Target, the heterocyst frequency control protein PatD from Nostocaceae: MQNNDELINKSQTLLTQLKNIPNNQIKIEQLHQIQAELASLLPQIQFELTSARMDSRWDEASEYRQVYQECENALDSVRTAIFKSTIIGINQDNLTELQKILDEVKTASKTQQRIKLVMSSLRLVQKLLK

Starting binder, a nanobody (VHH): QVQLQESGGGLVQPGGSLRLSCAASGFITKHDMPSWVRQAPEKGLEWVSTINYDGSSTYYKDSVKGRFTVSRDNAKNTLYLQMNSLKPEDAAQYYCARFDVNDEADSTEGAMLRGQGTQVTVSS

Here is the predicted structure of the unmutated complex.
Amino acid sequence: MQNNDELINKSQTLLTQLKNIPNNQIKIEQLHQIQAELASLLPQIQFELTSARMDSRWDEASEYRQVYQECENALDSVRTAIFKSTIIGINQDNLTELQKILDEVKTASKTQQRIKLVMSSLRLVQKLLK
Amino acid sequence: QVQLQESGGGLVQPGGSLRLSCAASGFITKHDMPSWVRQAPEKGLEWVSTINYDGSSTYYKDSVKGRFTVSRDNAKNTLYLQMNSLKPEDAAQYYCARFDVNDEADSTEGAMLRGQGTQVTVSS
Repeated sequence: MQNNDELINKSQTLLTQLKNIPNNQIKIEQLHQIQAELASLLPQIQFELTSARMDSRWDEASEYRQVYQECENALDSVRTAIFKSTIIGINQDNLTELQKILDEVKTASKTQQRIKLVMSSLRLVQKLLK
Repeated sequence: QVQLQESGGGLVQPGGSLRLSCAASGFITKHDMPSWVRQAPEKGLEWVSTINYDGSSTYYKDSVKGRFTVSRDNAKNTLYLQMNSLKPEDAAQYYCARFDVNDEADSTEGAMLRGQGTQVTVSS
């Protein structure tokens, strides 16, 4: 299994879970699930960054550094939501954006397309938890 | 600053085993990605295995998966690579390396710290 396949697969799993949340309401149990999924991404992103640096793939390395930062930001957002015991509704515009990313994941074959979709997924999660 | 010292290389027959060690001076943080890399003669540097700072996640190049095991002993500040079922294509100078996620360097030399390496030779 290719390593960037793992990142895109984890992102797809996260967005699919969000799409299927009952009543489009993110509650404490979903927040803990989101936190766990995001935390599992960090070592994988660190590995991809290391691999890119080792292969002198500097454009990808720069993108993976940004992905790492977005994942940290998303983790901060979910930790804040857990602390506040917040219930968060997912509006129709966000559901549409979520579905668009999921659709694009199905056809993304190039590494840079996949990195950008992981980034978009993490930014959407941050947007949902504001 | 951090210094890395690899040891445990040697000559083995195909199918044999070796355990490499890497002693690190200095502090390893969550931003470090301790790794094993290798270089065969006249070849580029090749990634082999990575372990995160607390040992909870390990990663392997496909060609060594199932044969090599990376581990760490944080009390001894030491990284290990157990190499089983060695093949001639595994012969190389093996290096212990660390990479920092927060390093903004645009080159391999600026991003990677490694020791002098230890030689692994596999001959029939």

The site was a helical surface of PatD. Target residues P43, Q46 and F47 met binder residues K30 and M33 of CDR1 and S57 and Y59 of CDR2, while the framework residue W47 lay against target F47 and M54. From CDR3, F99 rested on target T50, and V101 sat among target Q46, L49 and Y68. The backbone of the same loop formed hydrogen bonds with target R53 and R65. Residues were numbered sequentially along each chain, not by an antibody scheme.

All structures and effects on binding were computed, not measured. Each candidate was made from the best design up to that point, called the reference, and compared with it.

The first candidate carried Y59A in CDR2 and had lower predicted affinity than the starting design. Binder Y59 had set its ring against target F47 and hydrogen-bonded to the backbone of target P43. With alanine, the binder could not be placed reliably, so no new contacts could be assigned. Removal of the ring probably left F47 less well covered, and the starting design remained the reference.

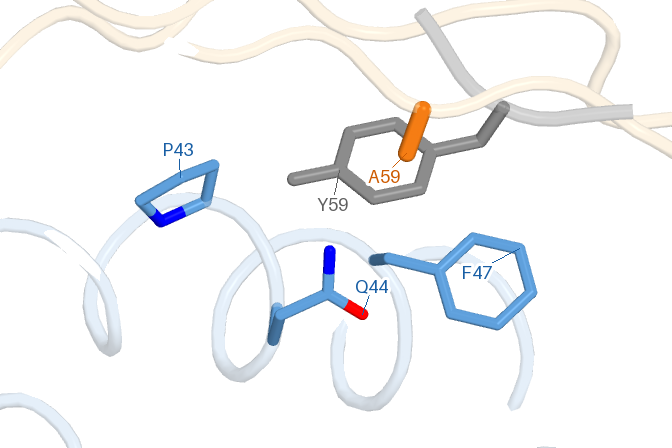
Binder mutation Y59A beside target P43, Q44 and F47, with the old side chain in gray, the new one in orange and target residues in blue. Dashes in these pictures mark polar contacts in a single prediction; the text follows the consensus of the predictions, so the two can differ.

The CDR3 mutations N102D and D103K together left predicted affinity essentially unchanged. Binder N102 had only grazed target R65, whereas D102 formed a backbone hydrogen bond with it. Position 103 kept its backbone hydrogen bond to target R53 despite the reversal of charge, as is plausible for a main-chain interaction. Elsewhere, binder S57 lost contact with target P43. Neither mutation was retained.

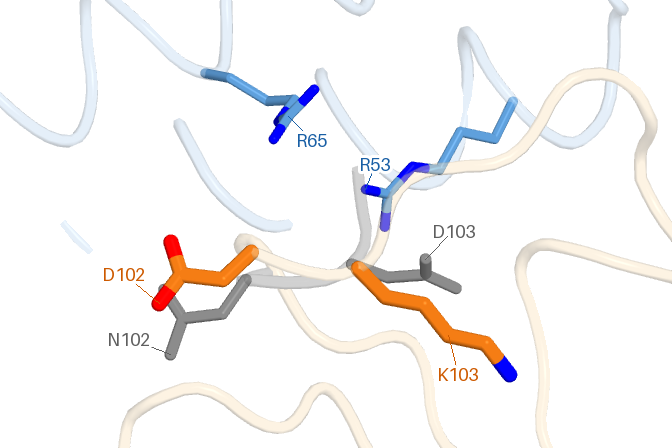
Binder mutations N102D and D103K with target R53 and R65.

A candidate combining D100H and N102Y, also in CDR3, was favored by the calculation. Binder H100 preserved the backbone hydrogen bond to target R53. Y102, in place of the marginal asparagine contact, packed against target R65 and Y68 and hydrogen-bonded to Q69 and E72. In addition, binder H31 came to rest on target Y68, and V101 gained a backbone hydrogen bond to target R53. Tyrosine appeared well suited to this patch, offering a flat surface for packing and a hydroxyl for polar partners, although its effect was not separated from that of H100. The double mutant became the reference.

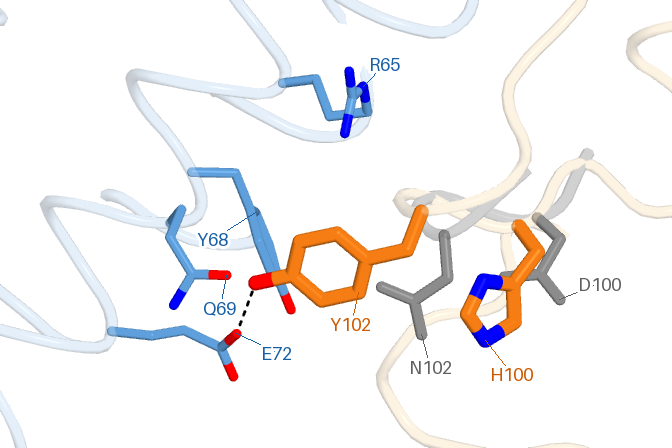
Binder mutations D100H and N102Y with target R65, Y68, Q69 and E72.

Y59P, made in CDR2 of this new reference, was expected to reduce affinity. Both the tyrosine and the proline lay against target F47, so the contacts alone did not explain the difference. Proline presents a smaller, nonaromatic surface and restricts the backbone, and either property may have mattered. Y59 was kept.

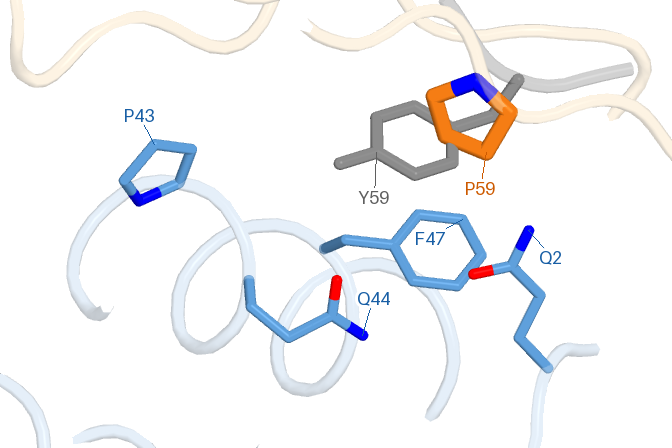
Binder mutation Y59P near target Q2, P43, Q44 and F47.

The calculation disfavored the CDR3 pair H100D and A105D. The restored aspartate at binder position 100 still made the backbone hydrogen bond to target R53, while D105 gave up the faint contact that alanine had with target W58. Binder V101 also lost its backbone hydrogen bond to R53, and T108 no longer packed against target M54. The added negative charges may have shifted an already acidic loop, but the effect could not be assigned to either mutation. Both were discarded.

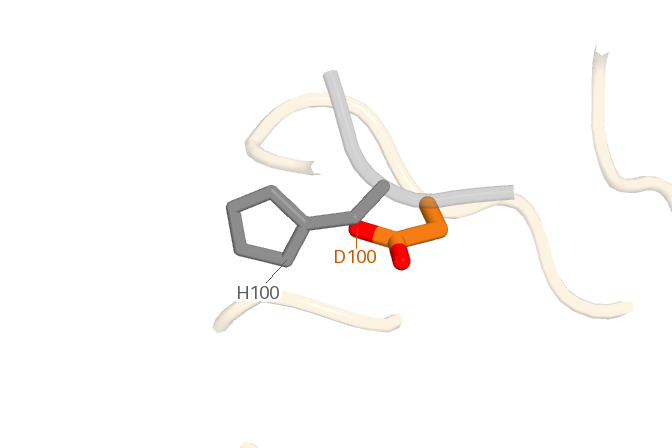
Binder mutation H100D, with no target residue near enough to be drawn.

Predicted affinity was lower when M33L in CDR1 was combined with Y102L in CDR3. Binder M33 had contacted target Q46 and F47, and L33 kept Q46 but exchanged F47 for target T50. L102 only brushed target Y68, without the tyrosine's packing on R65 or its hydrogen bonds to Q69 and E72, which a leucine side chain cannot form. That loss was a plausible cause, though the change at position 33 may have contributed. The reference was unchanged.

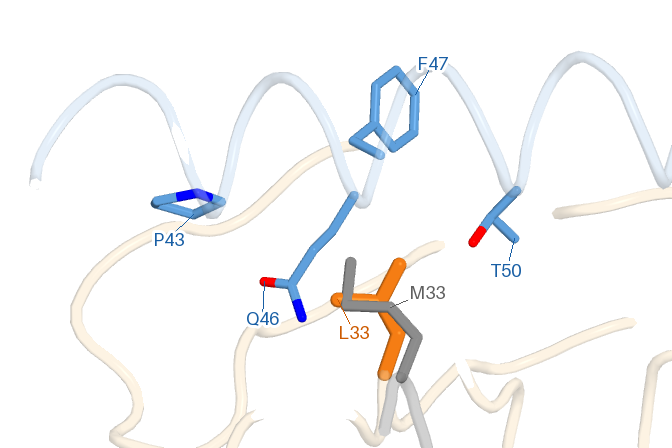
Binder mutation M33L among target P43, Q46, F47 and T50.

The CDR2 mutations N52P and Y59F were, as a pair, neither favored nor disfavored by the calculation. Binder P52 packed against target P43, which the asparagine had hardly reached, and F59 lay against target P43, Q44 and F47. Binder M33, meanwhile, lost its contact with F47. Taken with the alanine and proline results, this suggested that the aromatic ring at position 59 mattered more than the hydroxyl, although P52 could have masked a cost. The pair was not carried forward.

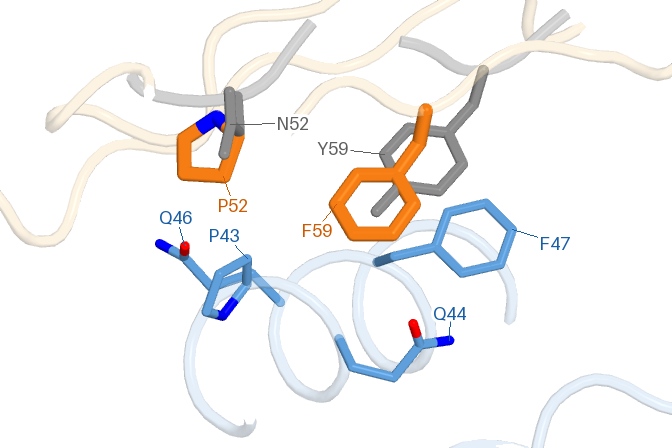
Binder mutations N52P and Y59F with target P43, Q44, Q46 and F47.

T108F in CDR3 made no appreciable difference to predicted affinity. Binder T108 had hydrogen-bonded to the backbone of target R53 and packed against M54. Phenylalanine lost the hydrogen bond, kept M54 and reached target W58. The added nonpolar contact may have roughly offset what was given up, and threonine stayed in the reference.

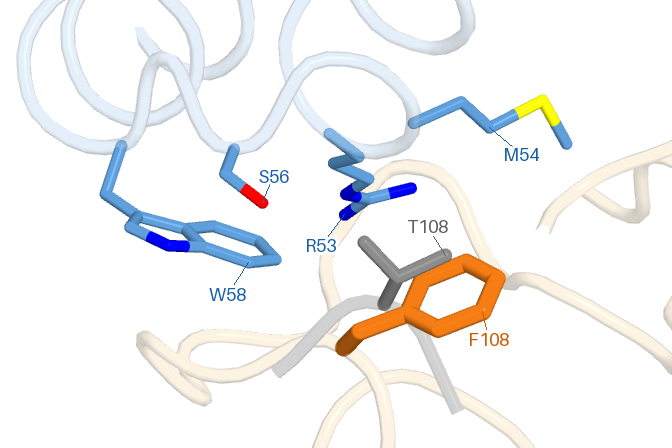
Binder mutation T108F beside target R53, M54, S56 and W58.

The single CDR3 mutation Y102V was disfavored by the calculation. Valine made only glancing contact with target R65 and Y68, and the hydrogen bonds to target Q69 and E72 disappeared. Binder K30 also came close to target R79, a potentially repulsive pairing of positive charges. Because no other residue was mutated, this candidate gave direct support for the value of Y102. A short, branched side chain apparently could neither span the patch nor satisfy its polar groups, and the tyrosine was retained.

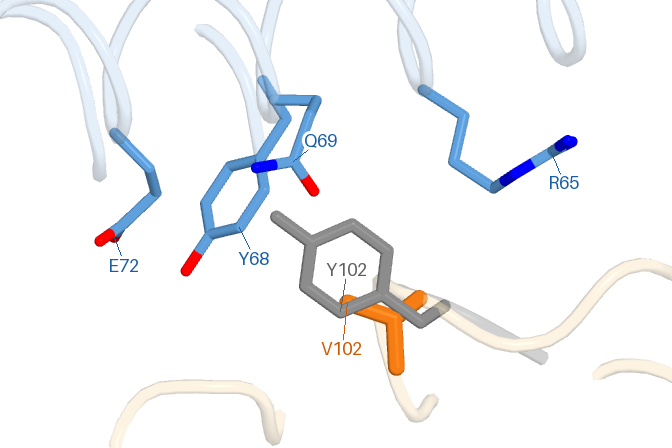
Binder mutation Y102V with target R65, Y68, Q69 and E72.

F99Y, near the start of CDR3, gave lower predicted affinity. Binder F99 had rested on target T50 and M54, whereas Y99 contacted R53 and M54. Binder T108 lost both its hydrogen bond to the R53 backbone and its packing on M54, and a new salt bridge between binder D106 and target R65 evidently did not compensate. The extra hydroxyl may have been hard to accommodate, displacing the ring and the adjacent loop. F99 was kept.

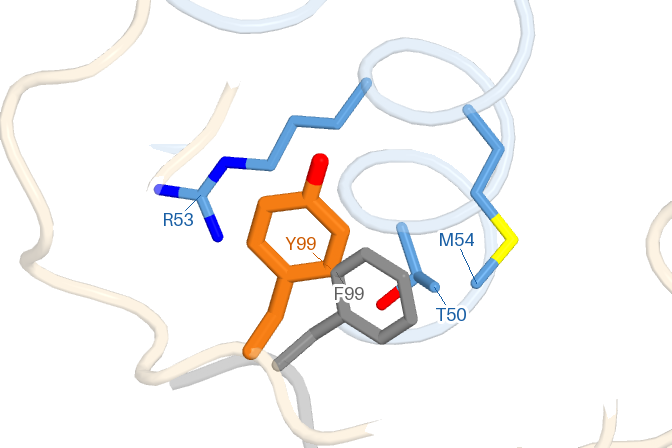
Binder mutation F99Y next to target T50, R53 and M54.

The CDR3 mutation T108L was expected to enhance affinity. Leucine kept the contact with target M54 and gave up the threonine's hydrogen bond to the backbone of target R53. No new partner appeared, so any explanation lay in the quality of the fit. A medium-sized aliphatic side chain may have matched the methionine better than either the small, polar threonine or the bulkier, rigid phenylalanine. L108 entered the reference.

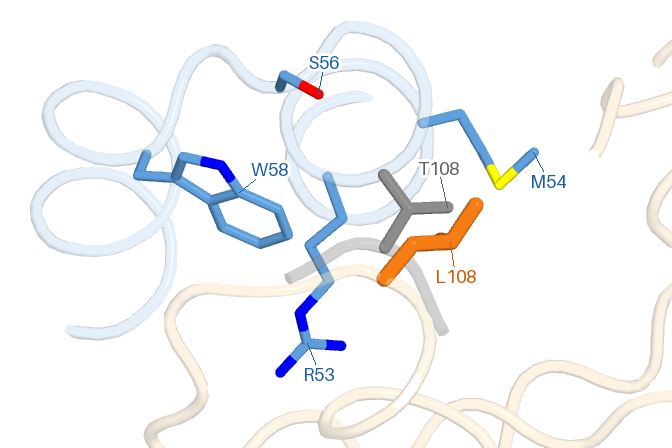
Binder mutation T108L beside target R53, M54, S56 and W58.

With Y102N and L108W together in CDR3, predicted affinity was far lower. In the reference, binder Y102 had packed against target R65, Y68 and Q69 and hydrogen-bonded to E72, while L108 had contacted target M54. The candidate yielded no dependable bound structure, so its contacts could not be read. Loss of the tyrosine was a likely contributor, given Y102V, and tryptophan may have been too large at position 108, but their shares were unknown. Neither mutation was adopted.

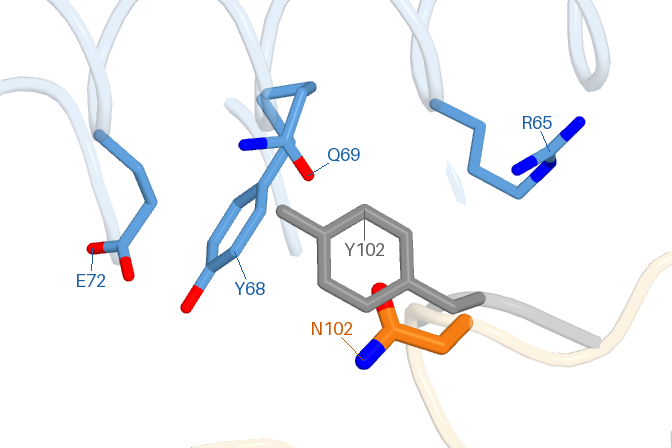
Binder mutation Y102N with target R65, Y68, Q69 and E72.

The calculation favored E104T in CDR3. Glutamate and threonine both packed against target R65, and the contacts offered no clear reason for the gain. The glutamate had not formed a salt bridge with that arginine, so a shorter, neutral residue may have supplied similar packing at a smaller cost in desolvation and side-chain ordering. This candidate became the reference.

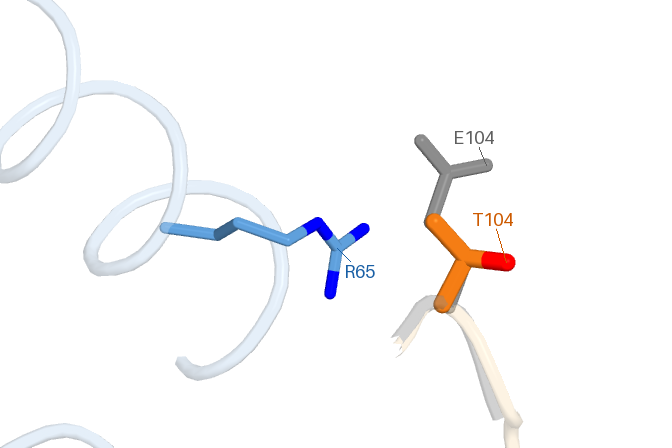
Binder mutation E104T next to target R65.

A candidate bearing M33Q in CDR1 and Y102T in CDR3 was expected to reduce affinity. Binder Q33 preserved the packing on target Q46 and F47 and added hydrogen bonds to the F47 backbone and target T50. T102, however, only skimmed target R65, where tyrosine had engaged Y68, Q69 and E72. Binder H31 switched its hydrogen bond from target E72 to Y68, binder A111 gained contact with target R53, and V101 lost its backbone hydrogen bond to that arginine. The result was consistent with the other replacements of Y102, but left the effect of M33Q alone unresolved. The reference stood.

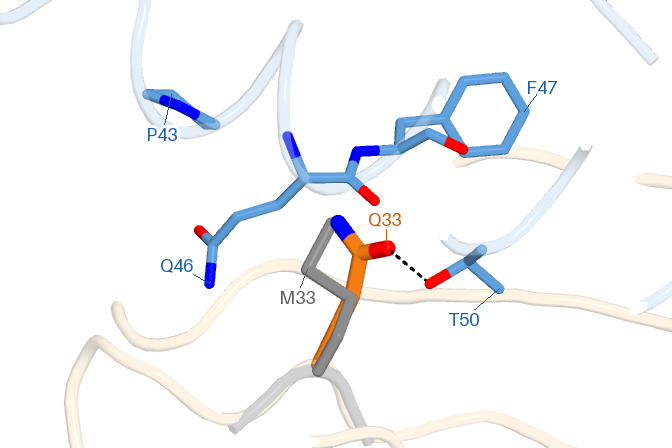
Binder mutation M33Q among target P43, Q46, F47 and T50.

Predicted affinity was higher after the charge reversal D106K in CDR3. Both residues lay at the edge of the interface, making only marginal contact with target W58, and the lysine formed no salt bridge with the target. The contacts thus left the result unexplained, although a change in the charge or preferred shape of the loop was possible. K106 was carried forward.

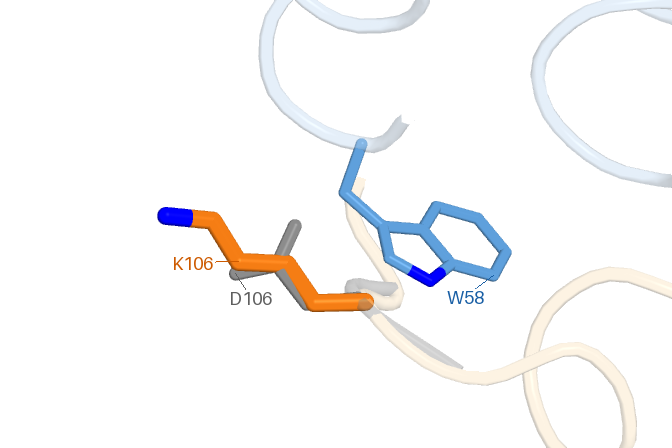
Binder mutation D106K near target W58.

P34L in CDR1 and A105S in CDR3 were jointly favored by the calculation. Binder position 34 had no persistent contact with the target before or after mutation, and position 105 remained just within reach of target W58. The neighboring binder residue M33, however, gained packing against target P43. Replacing the proline may have allowed CDR1 to settle differently, but neither mutation was examined alone. Both were incorporated into the reference.

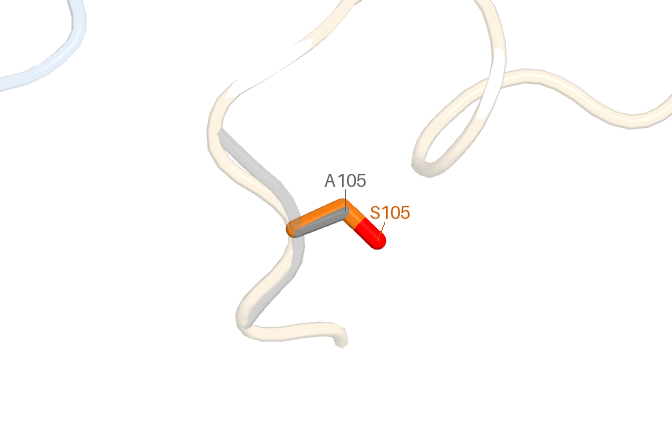
Binder mutation A105S, with no target residue close enough to be shown.

V101R in CDR3 was expected to reduce affinity sharply. Binder V101 had nestled among target Q46, L49 and Y68, with a backbone hydrogen bond to R53. Of these contacts, arginine kept only Y68, and it formed a salt bridge with target E72. CDR1 contacts changed as well: binder H31 lost its packing on Y68 and its hydrogen bond to E72, and the backbone hydrogen bond to Q46 passed from binder K30 to H31. Binder K106 gained a backbone hydrogen bond to target W58. The long, charged side chain probably did not fit the compact space occupied by valine and competed with H31 for E72. V101 was retained.

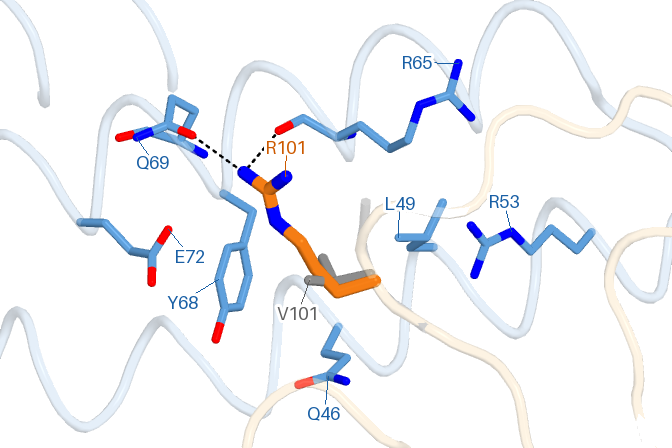
Binder mutation V101R with target Q46, L49, R53, R65, Y68, Q69 and E72.

M112F, toward the end of CDR3, lowered predicted affinity. Binder M112 had made no sustained contact with the target, and phenylalanine only just reached target M54. This small change at the interface did not account for the result, which may instead have reflected altered packing at the base of the loop. The mutation was not kept.

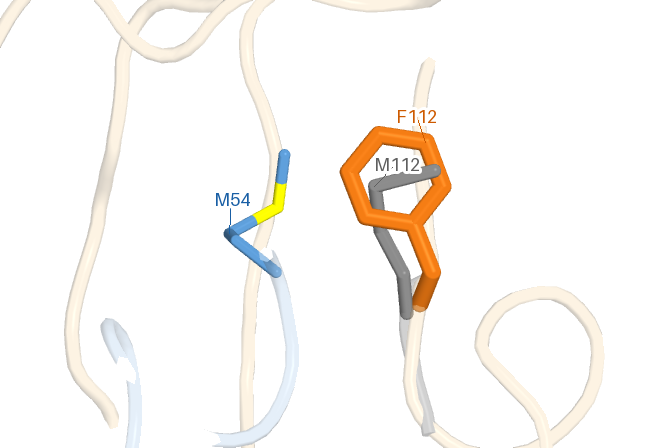
Binder mutation M112F near target M54.

The best design overall was the reference obtained with P34L and A105S. It carried P34L, D100H, N102Y, E104T, A105S, D106K and T108L, its predicted affinity was far higher than that of the starting design, and its interface was modelled with confidence.

Final binder sequence: QVQLQESGGGLVQPGGSLRLSCAASGFITKHDMLSWVRQAPEKGLEWVSTINYDGSSTYYKDSVKGRFTVSRDNAKNTLYLQMNSLKPEDAAQYYCARFHVYDTSKSLEGAMLRGQGTQVTVSS

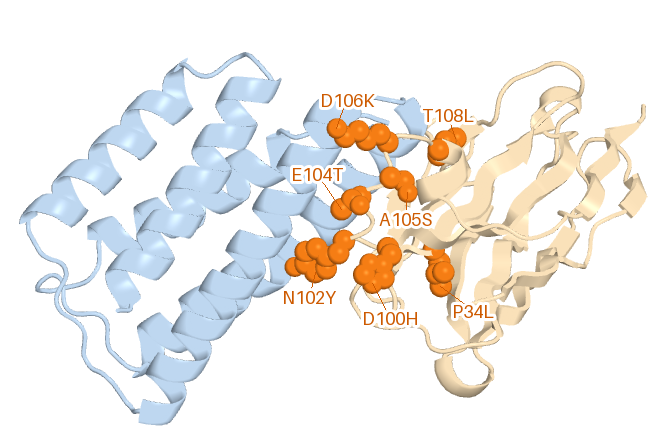
The whole final complex, with the target in pale blue, the binder in pale orange and the side chains that differ from the starting design as orange spheres.

Taken together, the predictions favored a binder whose CDR3 carried much of the interface. Position 102 was best served by tyrosine, which packed against target R65, Y68 and Q69 and hydrogen-bonded to Q69 and E72. Position 101 suited a compact nonpolar residue, valine, among target Q46, L49 and Y68. Phenylalanine was preferred to tyrosine at position 99, over target T50, R53 and M54, and leucine was the preferred partner for M54 at position 108. The backbone of binder residues 100, 101 and 103 hydrogen-bonded to target R53, so the shape of the loop probably mattered along with its side chains. Outside CDR3, the predictions favored an aromatic residue at position 59, which covered target F47 together with binder M33, W47 and T50, while binder K30 and H31 engaged target E72.

Replacing the acidic binder residues at positions 104 and 106 with threonine and lysine, respectively, was also favored, though without a clear structural cause. The changes to avoid, according to the calculation, were smaller nonaromatic residues at positions 59 and 102, a long charged side chain at 101, an added hydroxyl at 99 and phenylalanine at 112. New salt bridges or hydrogen bonds did not raise predicted affinity in candidates that also lost established packing.